# Interface mutations in a minibinder against a TfoX/Sxy family protein

## The starting design and its footprint

The starting design is a helical minibinder of 83 residues, modelled against a TfoX/Sxy family protein.

Target sequence: MAISDEFRDFIAESLAPLGNVGLRRMFSGAGVFQGDLMFGLVADDTLYFKVDEATRGDFEAAGCRQFTYRARGRDNALGFWQVPDTLLDDSDELCRWARLAIDVAFRARAKAQPKGRAKAGVAKPKAEVKATSKPKAKAKPARGK

Starting binder sequence: MSDEEEIEELVEELEKKFGGNFDKIIDKIEEVAEKEVKNPATRKYAVDTINEAIAFYKDKEALRYILKKFRKMNVFDLRKLLQ

Modelled complex:
């Protein structure tokens, strides 16, 4: 259920060309992140990438399975699918698939941002900028992202 | 107070409120998210985040993972968890 040190180091090295990629060990595996954006996971030394409707076909065609786990008395699934074993020997191709997973994760987060939906259709030049006078940057220490 | 300090304080308050019962804290998080989050994509993000936390973290670490992501994305007002 965990990630071995060897597999962790191998995946981190293989994905290093993407920049800012790291693995965080967890109780039962590891998450694969670019910055704070989780785009993959490892369980039982098996690598999974985040998948959505646009990318699922490639994983299905390769015969890969979705990650499942048991918790709180039931079977559960996450939107992560096993990476084809052949990619583990081809860092360039692995990184190409990883970039797609990063895009999937990024789009999901962007859609989840709370924003004015339709702003009621008012075509008012907004606040221009002031973002409506919100002192956002003062929480800029939150620049720690 | 830093963001990390605010999250840790909230974790401690939740543990106290729910007697250290992690499952009850997660139930409360799910309850508040269902009540407060109207945007379907935001709700899916919240559910996915909770499931990720449960799959890979234990107890407090799962809670920290959830609360940090929910705060960053402003999923809902985290104070509602103490209601």
């Amino acid at each position: 259920m965990a990630i071995s040190d060897e597999f962790r180091d191998f995946i981190a090295e293989s994905l290093a060309p993407l920049g800012n990629v790291g693995l965080r060990r967890m109780f039962s595996g590891a998450g694969v992140f670019q910055g704070d954006l989780m785009f993959g996971l490892v369980a039982d030394d098996t690598l999974y990438f985040k998948v959505d409707e646009a990318t699922r076909g490639d994983f299905e065609a390769a015969g890969c399975r979705q990650f499942t786990y048991r918790a709180r008395g039931r079977d559960n699934a996450l939107g992560f699918w096993q990476v084809p074993d052949t990619l583990l020997d081809d860092s360039d191709e692995l990184c190409r698939w990883a970039r797609l997973a990063i895009d999937v994760a990024f789009r999901a987060r962007a859609k989840a941002q709370p924003k004015g939906r339709a702003k009621a259709g008012v075509a008012k030049p907004k606040a221009e900028v002031k973002a409506t006078s919100k002192p956002k940057a003062k929480a800029k220490p939150a620049r720690g992202k | 107070m830093s963001d990390e300090e605010e999250i840790e304080e909230l974790v401690e308050e939740l543990e106290k409120k729910f007697g250290g019962n992690f499952d009850k804290i997660i139930d409360k998080i799910e309850e508040v998210a269902e009540k407060e989050v109207k945007n379907p994509a935001t709700r899916k993000y919240a559910v996915d985040t909770i499931n990720e936390a449960i799959a890979f973290y234990k107890d407090k670490e799962a809670l920290r993972y959830i609360l940090k992501k929910f705060r960053k994305m402003n999923v809902f007002d985290l104070r509602k968890l103490l209601q």

All structures and outcomes here come from computational prediction, and none has been measured in an assay.

Binder helix 3 runs through the interface. At one end, its A41 rests against target K111, while its T42 and Y45 meet target A112. Further along, binder E52 pairs with target K50, binder N51 and A55 contact target Y69, and binder F56 lies among target M26, S28, L41, F67 and L78. Helix 2 presents binder I26, D27 and E30 to target R72. On helix 4, binder K72 pairs with target D36, and binder M73 leans on target R109, A112 and Q113.

Each round mutates the incumbent, the best binder so far, and is judged against it.

## Contacts along helices 3 and 4

In round 1, T42H+M73L is predicted to weaken binding. Binder T42 originally hydrogen bonds to the backbone of target A112, a residue that binder M73 also touches. The variant cannot be placed reliably, so its contacts are unknown. A bulky histidine or a branched leucine may fit this helix end poorly, but the two effects cannot be separated.

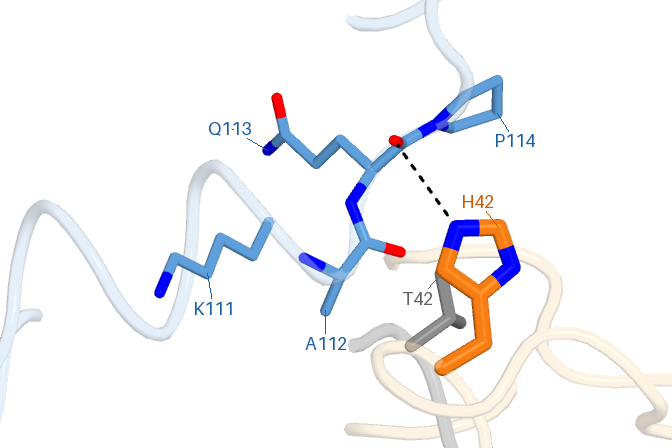
T42H beside target K111, A112, Q113 and P114, with the old side chain in gray, the new one in orange and target residues in blue. Dashes in these pictures mark polar contacts in a single prediction; the description keeps to bonds found in a majority of the models.

Round 2 assesses A55F, which far outperforms the incumbent in predicted binding. Alanine at this helix 3 position reaches only target Y69. Phenylalanine lies against target S28, F67, Y69 and L78 and adds a backbone hydrogen bond with S28, suggesting that it fills a largely hydrophobic hollow. Elsewhere, binder D23, E30 and E52 gain contacts with target R72, R74 and M38, respectively, while binder T42 and F56 give up some packing. A55F is carried forward.

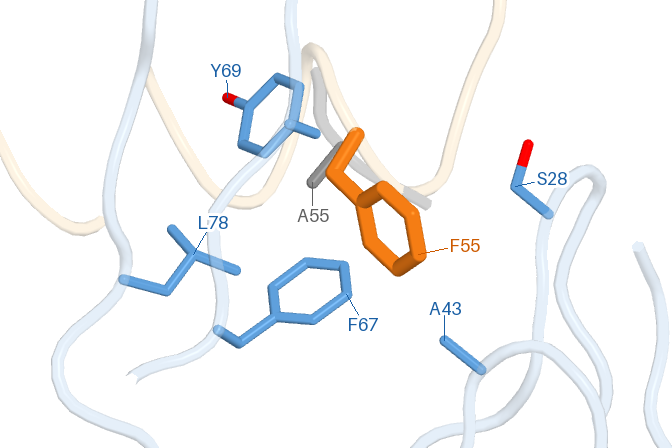
A55F among target S28, A43, F67, Y69 and L78.

For the E61F+V75I variant of round 3, the interface is predicted to bind better. Binder E61 on helix 4 has no lasting contact, whereas phenylalanine there meets target F27. Binder loop position 75 has no stable partner before or after. Binder Y45 also gains packing with target A108 and R109, and binder T42 regains it with target A112. The aromatic pairing is a plausible cause, although neither mutation is tested alone. Both join A55F in the incumbent.

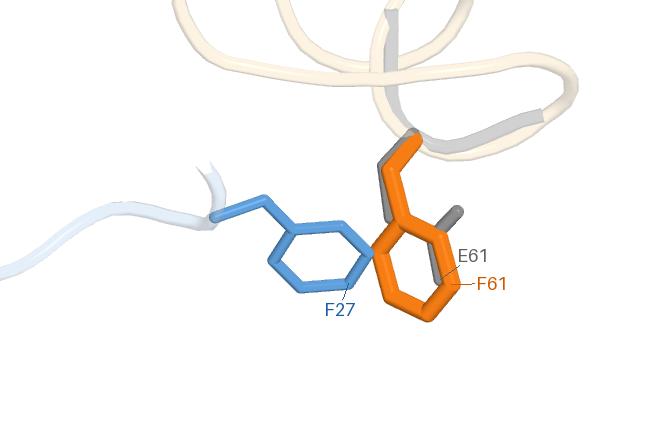
E61F next to target F27.

In round 4, the screen predicts that D23E+F55A greatly weakens binding. Binder D23 on helix 2 holds target R72 through a salt bridge and a backbone hydrogen bond, and glutamate keeps neither. Alanine at binder position 55 again touches only target Y69. Given round 2, removing the ring probably explains much of the loss, with the share of D23E unresolved.

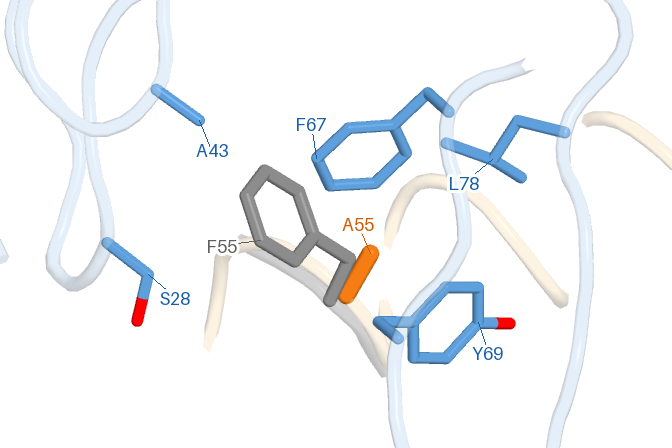
F55A with target S28, A43, F67, Y69 and L78.

F56V, in round 5, sharply weakens modelled binding. In the incumbent, binder F56 sits against target M26, A30, M38 and L41, and its backbone hydrogen bonds to those of target F27 and S28. Valine retains only the packing with target M26 and M38, and binder D23 also releases target R72. A small branched side chain seems unable to fill this site and hold the backbone in register, even though it is hydrophobic.

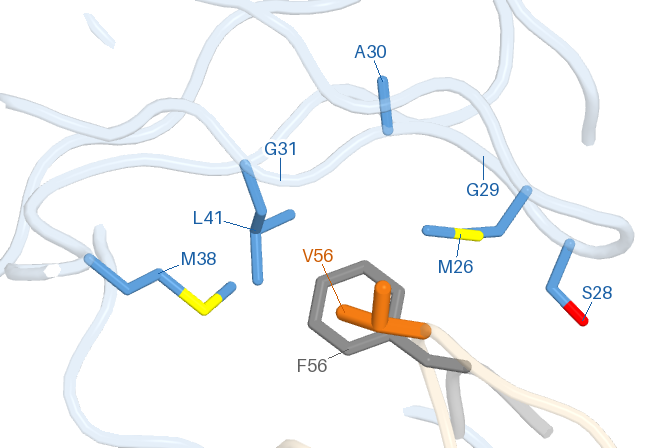
F56V among target M26, S28, A30, M38 and L41.

## Around target Y69, R72, K50 and R109

Round 6 assesses I7V+I54V, which underperforms the incumbent in the prediction. Binder position 7, on helix 1, makes no persistent target contact with either side chain. On helix 3, binder I54 touches target R72, whereas valine touches target Y69, and binder D23 trades its polar bonds to target R72 for simple packing. Either shortening could be responsible, by loosening the interface or the binder's own fold.

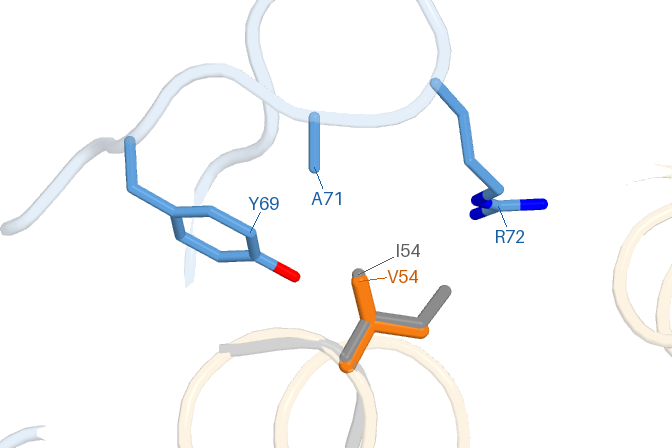
I54V near target Y69, A71 and R72.

For I26Q+M73K in round 7, the interface is expected to bind much worse. Glutamine at binder position 26 still touches target R72, but binder D23 loses its bonds to that arginine. Lysine at binder position 73 hydrogen bonds to the backbone of target R109 and A112 and leaves target Q113, while the hydrogen bond from binder T42 shifts from target A112 to Q113. A positive charge beside target R109 may be costly, though the paired mutations leave this uncertain.

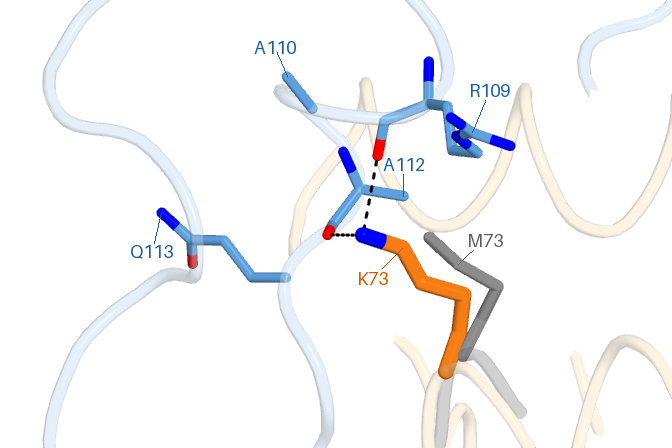
M73K beside target R109, A110, A112 and Q113.

In round 8, D23E+F55K is predicted to weaken binding severely. The variant has no dependable placement to compare with the incumbent, where binder D23 holds target R72 and binder F55 lies against target F67, Y69 and L78. Burying a lysine charge among those nonpolar surfaces is probably unfavorable, and D23E may contribute too.

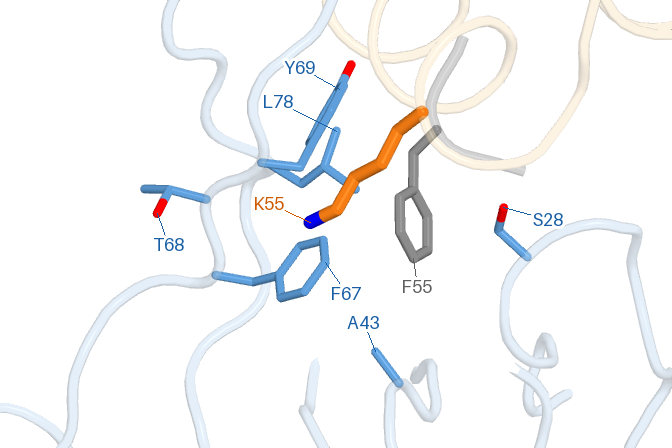
F55K laid onto the earlier design's pose, with target S28, F67, Y69 and L78.

E52K, in round 9, weakens computed binding. Binder E52 on helix 3 forms a salt bridge with target K50 and touches target M38. Lysine loses both and lies against target L78 and F80 instead. The reversal replaces an attractive pair with like charges, a cost the new packing apparently does not repay.

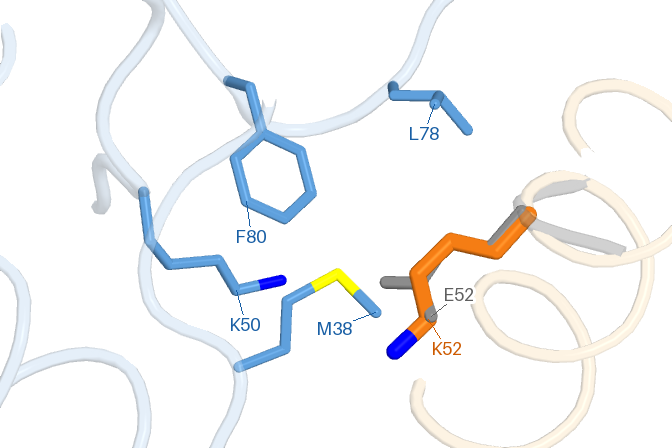
E52K with target M38, K50, L78 and F80.

Round 10 assesses D23E+Y57M, and predicted binding falls far below the incumbent's. Glutamate at binder position 23 touches target R72 without aspartate's salt bridge or hydrogen bond. Binder Y57, in the loop after helix 3, covers target M26 and F27, whereas methionine only grazes F27. Lost aromatic packing and altered carboxylate reach are both plausible causes.

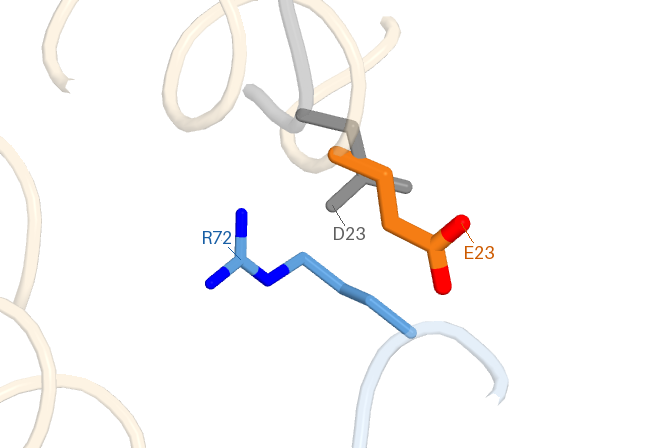
D23E next to target R72.

## The end of helix 4 and the face of helix 3

For the N74G variant of round 11, the modelled interface binds about the same. Binder N74, in the loop after helix 4, has no regular target partner, and glycine merely brushes target P114 and R117. This side chain seems to contribute little, and the incumbent is retained.

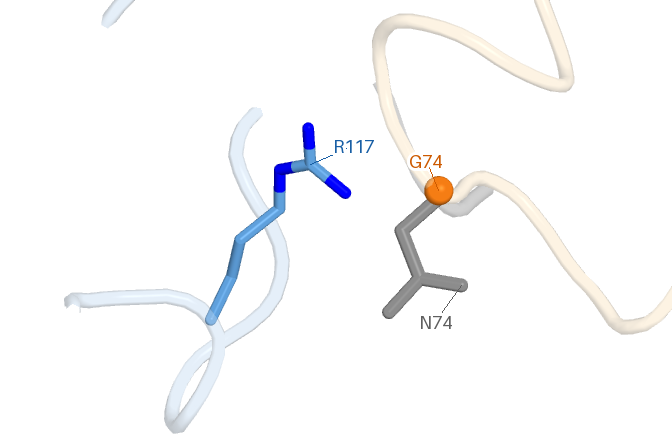
N74G near target R117.

In round 12, the screen predicts that M73D weakens binding. Methionine fits against target R109, A112 and Q113, while aspartate makes only glancing contact with target R109, Q113 and P114. No salt bridge forms despite the nearby arginine. The site appears to reward a long nonpolar side chain more than a short one of complementary charge.

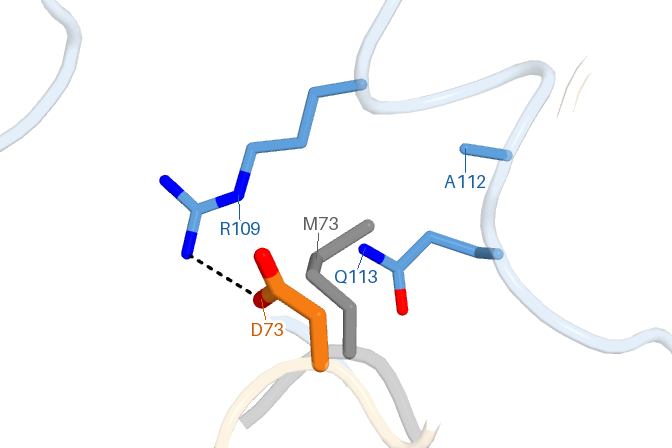
M73D beside target R109, A112 and Q113.

F55A+M73D, in round 13, greatly weakens predicted binding. Binder position 55 keeps only target Y69, and binder position 73 keeps only target R109. Binder F56 picks up packing with target S28 and G29, evidently too little to compensate. The drop exceeds that of M73D alone, supporting a substantial role for the ring of binder F55.

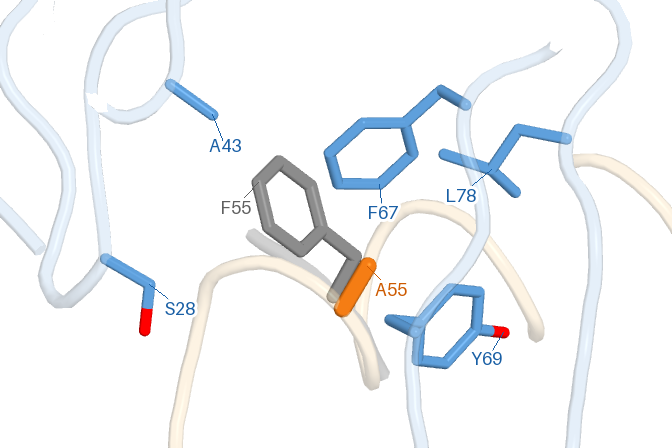
F55A among target S28, A43, F67, Y69 and L78.

## Helix 3 and its flanking contacts

Round 14 assesses D48E, which performs like the incumbent in the prediction. Binder D48 on helix 3 has no sustained target contact, and the longer glutamate reaches target K50 to form a salt bridge. That lysine already pairs with binder E52, which may be why another acidic partner adds little. The mutation is not kept.

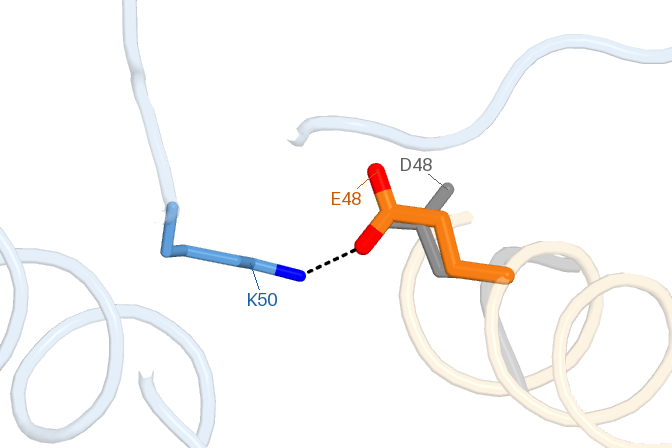
D48E next to target K50.

For I26V in round 15, the interface is expected to bind much as before. Both side chains rest against target R72 from helix 2, so the smaller one seems sufficient. Binder I54 loses its contact with that arginine at no evident cost. The incumbent stays.

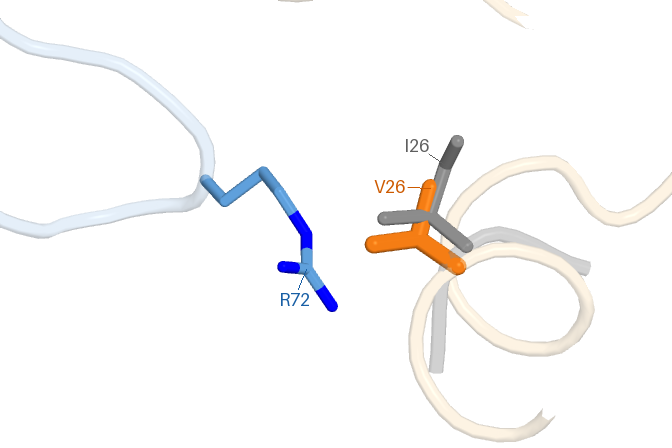
I26V beside target R72.

In round 16, A41V is predicted to weaken binding. Alanine and valine both touch target K111 from the beginning of helix 3. Binder I54 loses target R72, but that also happens without penalty in round 15. The contacts do not explain this result.

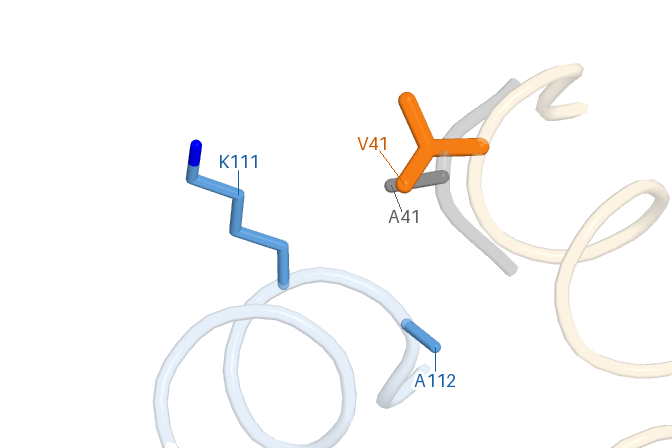
A41V near target K111 and A112.

Y45I+K72E, in round 17, strongly weakens computed binding. Binder Y45 spans target A108, R109 and A112, whereas isoleucine meets only target K111, which binder A41 no longer touches. Glutamate at binder position 72 removes a like charge near target R109, but forfeits the salt bridge to target D36 and only skims target A112 and P114. Contacts around target Y69 and R72 also rearrange, suggesting a wider shift that either mutation could cause.

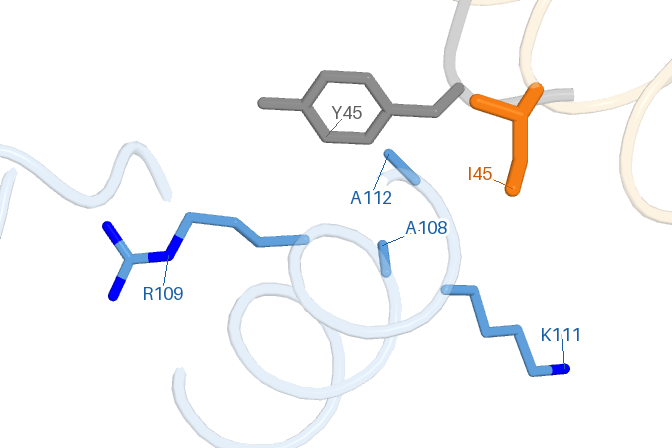
Y45I with target A108, R109, K111 and A112.

Round 18 assesses T42D+F56H, which is predicted to underperform the incumbent by a wide margin. No trustworthy arrangement of the complex emerges. Aspartate cannot donate a side-chain hydrogen bond as binder T42 can to the backbone of target A112, and histidine is more polar than phenylalanine for a site lined by target M26, A30, M38 and L41. Either mismatch might account for the loss.

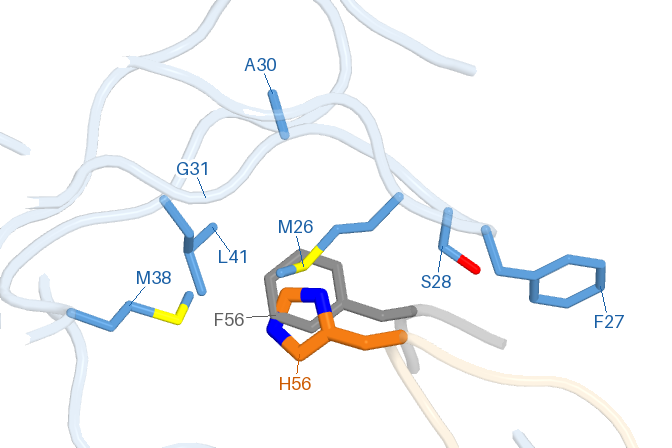
F56H among target M26, F27, S28, A30, M38 and L41.

For the F61Y variant of round 19, the interface is predicted to bind about the same. Both rings lie against target F27 from helix 4, so the added hydroxyl appears to be tolerated without benefit. The incumbent keeps phenylalanine.

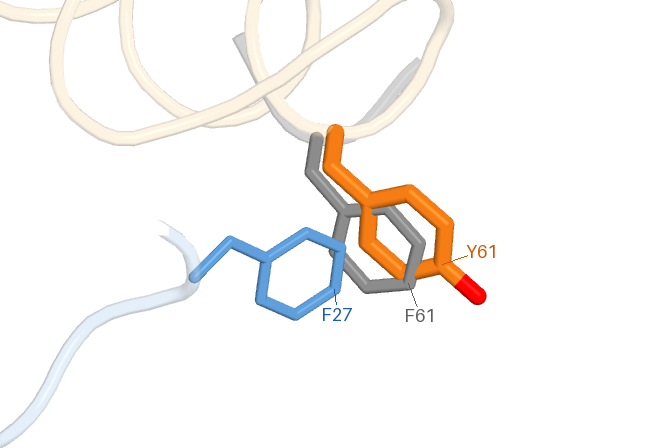
F61Y next to target F27.

## The whole interface

The best design is the round 3 incumbent, A55F+E61F+V75I, with predicted binding far better than that of the starting design and a confidently modelled interface.

Final binder sequence: MSDEEEIEELVEELEKKFGGNFDKIIDKIEEVAEKEVKNPATRKYAVDTINEAIFFYKDKFALRYILKKFRKMNIFDLRKLLQ

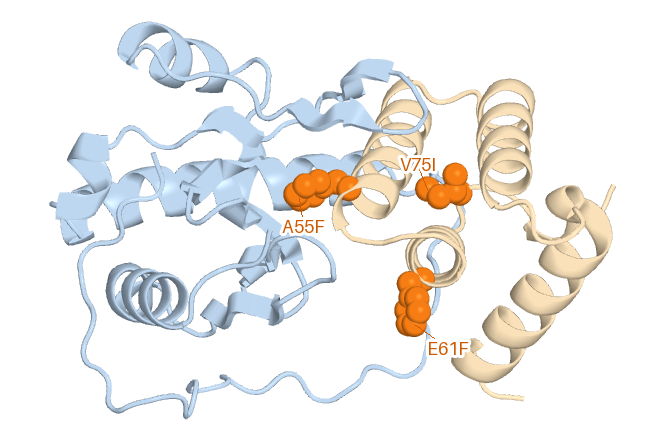
The final complex, with the target in pale blue, the binder in pale orange and side chains that differ from the start as orange spheres.

The predictions chiefly favor large hydrophobic rings at binder positions 55 and 56. Binder F55 fills the site formed by target F67, Y69 and L78, and binder F56 fills that of target M26, A30, M38 and L41. Single mutations support both. Nearby, phenylalanine or tyrosine at binder position 61 suits target F27. Binder Y57 extends this aromatic patch, though it is tested only in a pair.

Along the target helix from A108 to A112, the predictions prefer binder A41 to valine and binder M73 to aspartate. Paired mutations suggest, less firmly, keeping the hydroxyl of binder T42, the ring of binder Y45 and the positive charge of binder K72 opposite target D36.

Acidic side chains suit the target's basic K50, R72 and R74. Binder E52 is favored over lysine, and binder D23, D27 and E30 surround the arginines, although D23 is never mutated alone and the other two are untested. Binder positions 26, 48 and 74 tolerate the substitutions tried. Overall, the predictions favor avoiding small or polar replacements for the central rings, a positive charge facing target K50, and charged substitutes for the methionine against target R109.